Client: The target is archaeal elongation factor 1-beta: MGSVAVTLKVMPEGIEVDLEALKASVRKALGSSFRTLEERPVAFGLRAIHAVAIVDDAAGGSEPLEQALSAIPGVSSVETLDVGLV

The starting binder is a nanobody: QWQLVESGGGLVQAGGSLRLSCTASGFISSDFLSGWYRQTAGNEREWVAFIFPSGRTYYADSVKGRFTISRDNAKNTVYLQMNSLKPEDTAVYYCAAADIRGWDDKLYWGQGTPVTVSS

Here is the predicted structure of the unmutated complex.
Amino acid sequence: MGSVAVTLKVMPEGIEVDLEALKASVRKALGSSFRTLEERPVAFGLRAIHAVAIVDDAAGGSEPLEQALSAIPGVSSVETLDVGLV
Amino acid sequence: QWQLVESGGGLVQAGGSLRLSCTASGFISSDFLSGWYRQTAGNEREWVAFIFPSGRTYYADSVKGRFTISRDNAKNTVYLQMNSLKPEDTAVYYCAAADIRGWDDKLYWGQGTPVTVSS
Repeated sequence: MGSVAVTLKVMPEGIEVDLEALKASVRKALGSSFRTLEERPVAFGLRAIHAVAIVDDAAGGSEPLEQALSAIPGVSSVETLDVGLV
Repeated sequence: QWQLVESGGGLVQAGGSLRLSCTASGFISSDFLSGWYRQTAGNEREWVAFIFPSGRTYYADSVKGRFTISRDNAKNTVYLQMNSLKPEDTAVYYCAAADIRGWDDKLYWGQGTPVTVSS
């Protein structure tokens, strides 16, 4: 049983969402699990956030983090893209 | 394989209306962002309108109040209703769709439908 790195994709609700504020909220919501994030372009001027976090596999993996990110105002969806051992 | 096919372009007088359609010939999931770009000669494509899987819509400032995007998921079709057309709306209009699931937000394009608005 060990720690894993997860990559979480956060889609904003629309182009009017302040992406700098959203990135700060993502960092805060991930707390001590947070490692890094980046923006990636999608289409139509919309950008996604890809955040990397470290989680304990025995503690339910990425699901608590997905729930925390989904609760942020201005988030339309959260998806775990990858899980890797650390 | 699937592809996007646009229709409804043509020649219209200023103040007129056109309705563009874009039909996917394969499977499109409800997670696709869909919409329209346009391109004038010598310029890059610019987005005009798009619609989220949820149905939420967005418009470029230059077309707000004149253009309406809509989607019929049962027909795999996205529509752009263009009213009060101006000569500056003359462009080739491209349907575009992005699968927003997973790592790769690949943008799929139609071949384009020309729209000419005469003064």

Where do they meet?

Consultant: The site includes the target's strand residues Lys9, Met11, Glu79 and Leu81, an acidic loop from Glu13 to Glu16, and a loop bearing Phe44. Binder Leu33, Tyr37, Trp47, Phe50 and Ala96 surround that phenylalanine. Numbering runs sequentially along each chain, without an antibody scheme. All structures and outcomes here are computed predictions, untested by experiment.

Client: What about mutating binder Tyr58 to Trp and Trp103 to Val?

Consultant: Tyr58, in CDR2, lies along the target's acidic loop, hydrogen-bonding to Glu16 and the Glu13 backbone. Trp103, in CDR3, covers target Thr7, Arg40, His50 and Leu81. The pair is predicted to be harmless, but brings no gain and is not kept. Trp58 retains the Glu16 bond, while Val103 reaches only Leu81. A new salt bridge from binder Arg101 to target Glu79 may offset the losses.

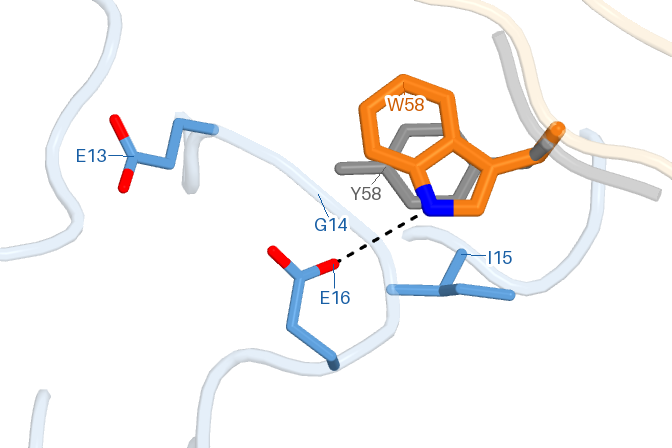
Tyr58 to Trp, with the old side chain gray, the new one orange, and target Glu13, Gly14, Ile15 and Glu16 blue. Dashes in these pictures mark polar contacts in a single prediction; the discussion ignores those that don't recur across predictions.

Client: And Ala98 to Leu?

Consultant: This CDR3 alanine just grazes target Ala43. The predicted effect is neutral. Leucine reaches target Val42, but binder Trp103 loses target Thr7 and His50, so the changes may cancel.

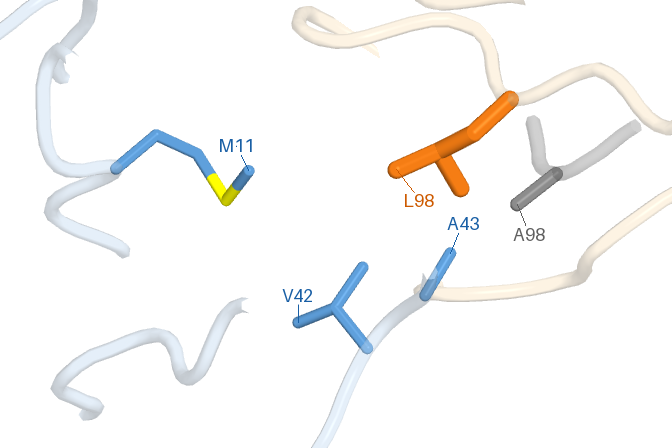
Ala98 to Leu beside target Met11, Val42 and Ala43.

Client: What does Arg101 to Asp do?

Consultant: Arg101, in CDR3, only brushes target Lys9 and Glu79. Reversing its charge is predicted to be harmless. Aspartate sits near the similarly charged Glu79, which suggests this side chain is too peripheral to matter much.

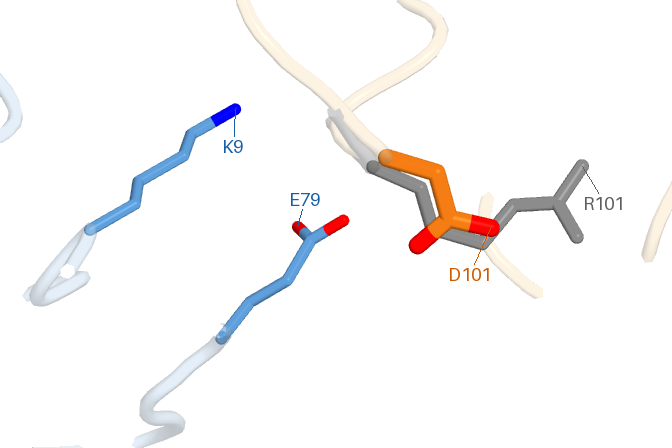
Arg101 to Asp near target Lys9 and Glu79.

Client: How about Trp103 to Leu alone?

Consultant: The ring spans target Thr7, Arg40, His50 and Leu81. Little change is predicted. Leucine keeps only Leu81, as valine does, so the wider coverage seems dispensable.

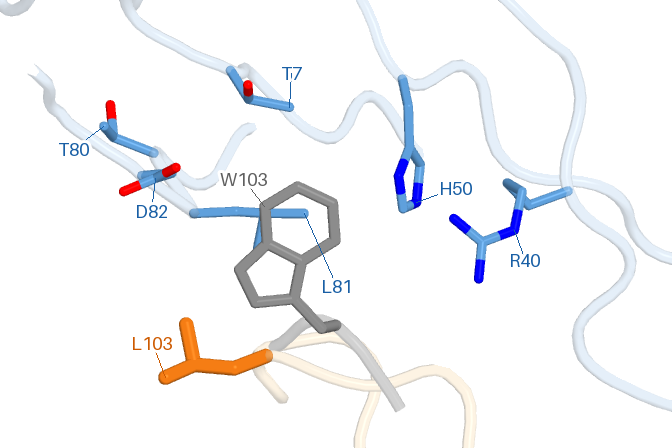
Trp103 to Leu with target Thr7, Arg40, His50 and Leu81.

Client: And Gly35 to Glu with Gly102 to His?

Consultant: Gly35, in CDR1, is at the edge of contact with target Phe44. The backbone of Gly102, in CDR3, hydrogen-bonds to target Lys9 and Glu79. The predicted effect is strongly negative. No reliable arrangement of the complex emerges, leaving no contacts to interpret. Glutamate might bury a charge beside Phe44, or histidine might distort CDR3, but neither can be singled out.

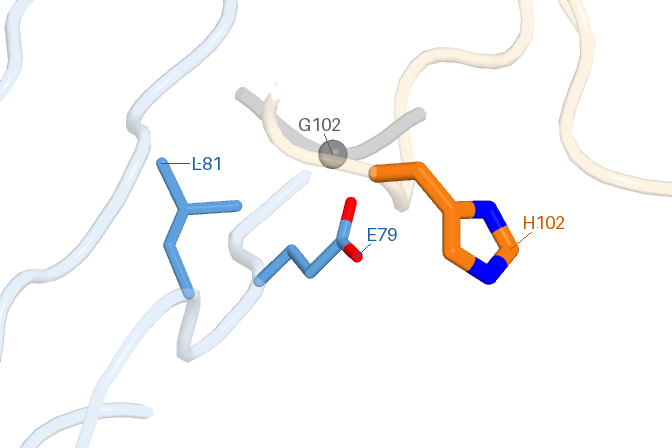
Gly102 to His near target Glu79 and Leu81.

Client: What about Tyr58 to Phe with Asp105 to Asn?

Consultant: Tyr58 hydrogen-bonds to the target's acidic loop, while Asp105, in CDR3, forms a salt bridge with target Lys9 and touches Val42. This mutant is predicted to be helpful and becomes the best design so far. Phe58 touches only target Gly14. Asn105 keeps Val42 and hydrogen-bonds to target Lys9 and the Pro41 backbone. Unlike a carboxylate, its amide can donate a hydrogen bond to a backbone carbonyl. That may contribute, though the gain belongs to the pair.

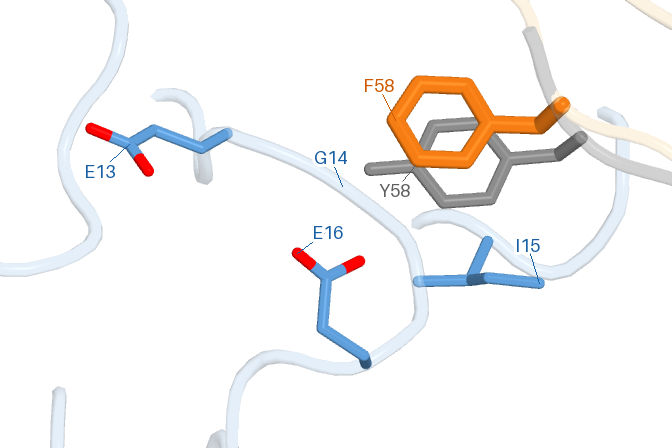
Tyr58 to Phe beside target Glu13 through Glu16.

Client: From there, what of Ile100 to Glu with Trp103 to Ile?

Consultant: Ile100, in CDR3, rests on target Met11 and bonds through its backbone to Lys9. Trp103 now touches target Thr7, His50, Leu81 and Asp82. Together the mutations are predicted to be harmful. Glu100 preserves its position's contacts, and Ile103 keeps only Leu81. Since valine and leucine are tolerated at 103 in the starting design, a charge beside nonpolar Met11 is the likelier cause, though it is not isolated.

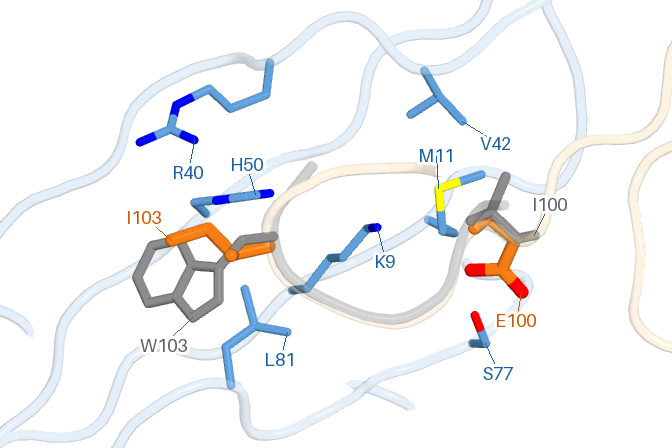
Ile100 to Glu and Trp103 to Ile with target Lys9, Met11, His50 and Leu81.

Client: How does Phe52 to Leu fare?

Consultant: This CDR2 ring lies against target Glu13, Gly14 and Leu46. The swap is predicted to be harmless. Leucine retains only Glu13, but binder Phe58 gains target Ile15, perhaps compensating.

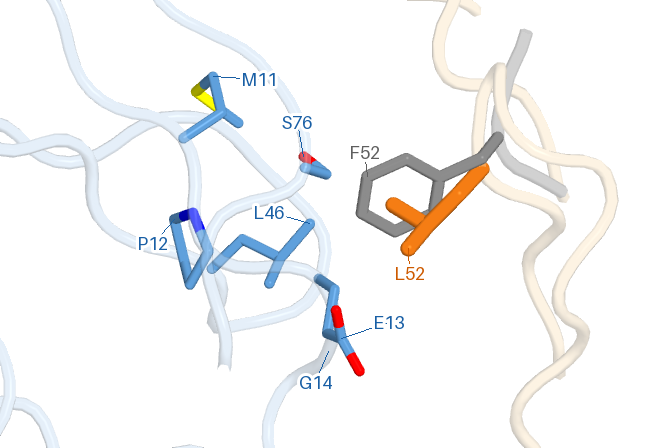
Phe52 to Leu beside target Glu13, Gly14 and Leu46.

Client: And Gly102 to Pro?

Consultant: The glycine backbone bonds to target Lys9 and Glu79. Here the predicted effect is negative. Proline, lacking an amide hydrogen, keeps only the Lys9 bond, and binder Asn105 loses target Pro41. Some harmless mutants also lose the Glu79 bond, so the cost may come from proline's rigid ring reshaping CDR3.

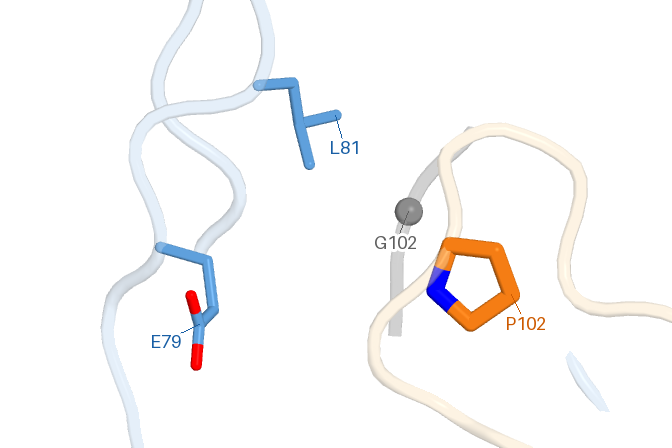
Gly102 to Pro near target Glu79 and Leu81.

Client: What happens with Phe50 to Ile?

Consultant: Phe50, in CDR2, contacts target Ile15 and Phe44. The prediction is essentially unchanged. Isoleucine still meets Phe44 while binder Phe58 picks up Ile15, so a smaller hydrophobic residue apparently suffices.

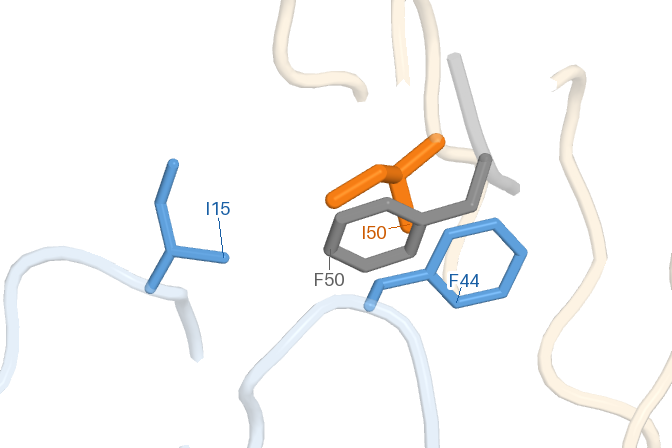
Phe50 to Ile with target Ile15 and Phe44.

Client: And Arg56 to Gln?

Consultant: This CDR2 arginine forms salt bridges with target Glu13 and Glu16 and bonds to the Glu13 backbone. Replacing it is predicted to be harmless. Glutamine hardly reaches Glu13. The bridges may be worth little because water competes for surface charges.

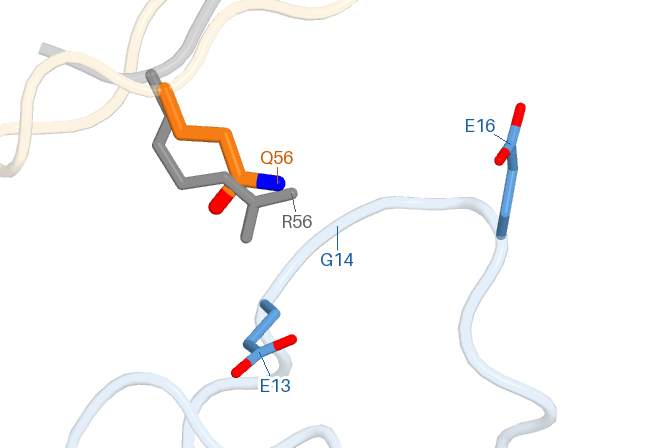
Arg56 to Gln near target Glu13, Gly14 and Glu16.

Client: What about Phe58 to Arg?

Consultant: Phe58 touches just target Gly14. The predicted effect is neutral. Arginine bonds to the target's Glu13 backbone and pairs with Glu16, but binder Arg56 loses those same interactions, suggesting an even trade.

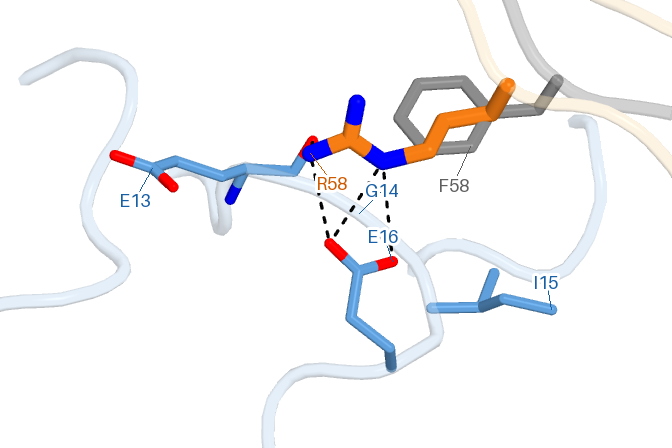
Phe58 to Arg beside target Glu13 through Glu16.

Client: How about Arg101 to His?

Consultant: Arg101 remains on the fringe of target Lys9 and Glu79. This mutation is predicted to be harmless. Histidine is equally marginal, consistent with a side chain that contributes little.

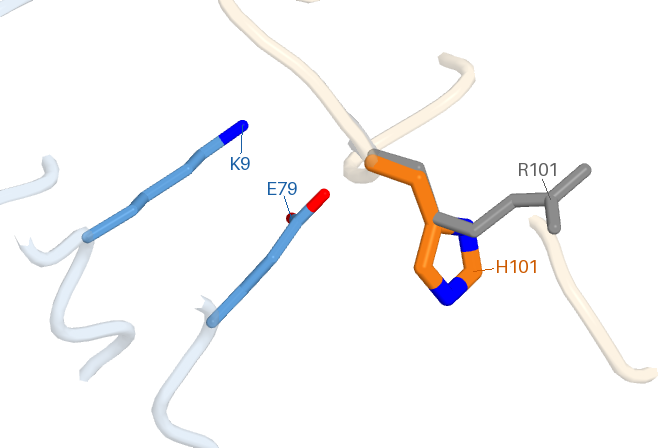
Arg101 to His near target Lys9 and Glu79.

Client: And Ser34 to Gly?

Consultant: Ser34, in CDR1, makes only glancing contact with target Phe44. No real difference is predicted. Glycine sits similarly, so the hydroxyl appears unnecessary.

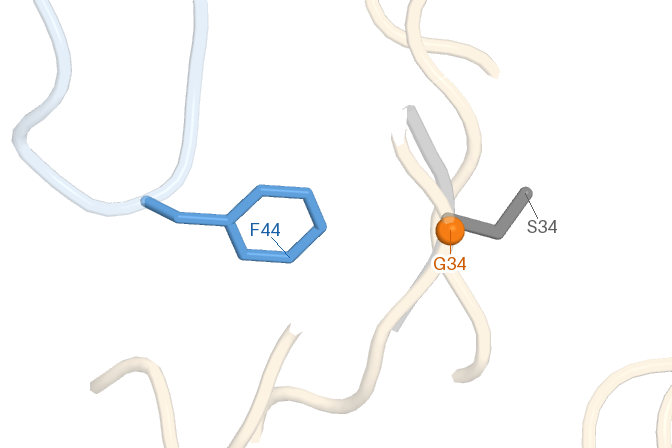
Ser34 to Gly near target Phe44.

Client: What does Phe58 to Asn do?

Consultant: It replaces the ring resting on target Gly14. The predicted effect is positive, making this the best design so far. Asparagine keeps Gly14 and hydrogen-bonds to the target's Ile15 backbone, while binder framework Lys64 takes over from Arg56 in pairing with target Glu16. Tyrosine, tryptophan, phenylalanine and arginine all lack that Ile15 bond, so a short amide may fit this loop better.

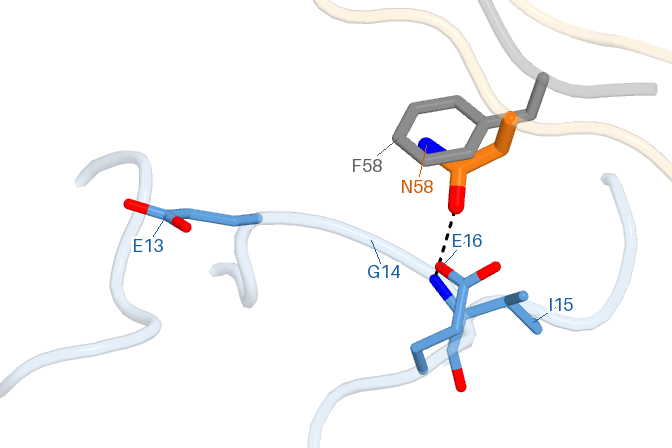
Phe58 to Asn beside target Glu13 through Glu16.

Client: And Ala98 to Tyr with Arg101 to Asn?

Consultant: Ala98 skims target Ala43, and Arg101 skims target Lys9 and Glu79. The combination is predicted to be harmful. Tyr98 hydrogen-bonds to Lys9 and presses against target Val42 and Ala43, while Asn101 meets Glu79. However, binder Asn58, Gly102 and Trp103 lose their contacts with target Gly14, Glu79 and Thr7, respectively. The bulky tyrosine may shift the binder, though the mutations' effects cannot be separated.

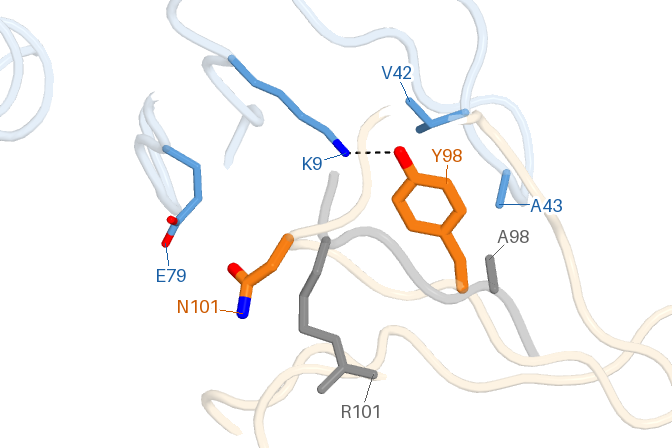
Ala98 to Tyr and Arg101 to Asn with target Lys9, Val42, Ala43 and Glu79.

Client: Which design is best overall?

Consultant: The one carrying just Tyr58 to Asn and Asp105 to Asn relative to the start: QWQLVESGGGLVQAGGSLRLSCTASGFISSDFLSGWYRQTAGNEREWVAFIFPSGRTNYADSVKGRFTISRDNAKNTVYLQMNSLKPEDTAVYYCAAADIRGWDNKLYWGQGTPVTVSS

It is predicted to improve on the starting design, with moderate confidence in its interface.

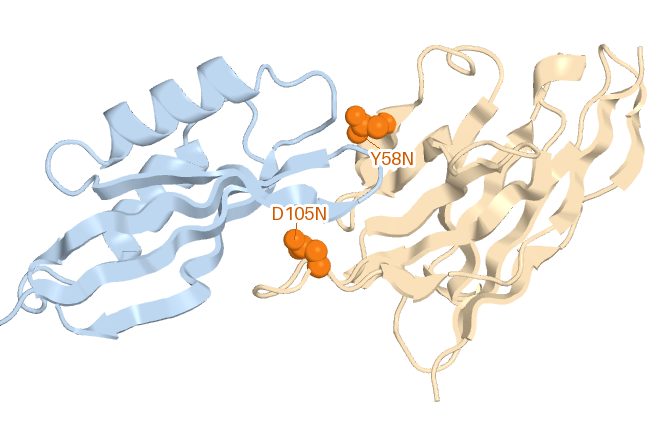
The final complex, with the target pale blue, the binder pale orange, and binder Asn58 and Asn105 as orange spheres.

Client: So what does this target want from a binder?

Consultant: The predictions favor a hydrophobic pocket around target Phe44, built from binder Leu33, Tyr37, Trp47, Ala96 and either Phe or Ile at 50. They also favor short amides that reach the target's backbone: Asn58 and, less certainly because it is never changed alone, Asn105. In CDR3, they support glycine at 102 and nonpolar side chains at 100 and 103, facing target Met11 and Leu81.

Binder positions 34, 52, 56 and 101 tolerate the single mutations tried, and extra contacts alone promise no gain. Avoid proline at 102, the pairs Glu100 with Ile103 and Tyr98 with Asn101, and above all Glu35 with His102.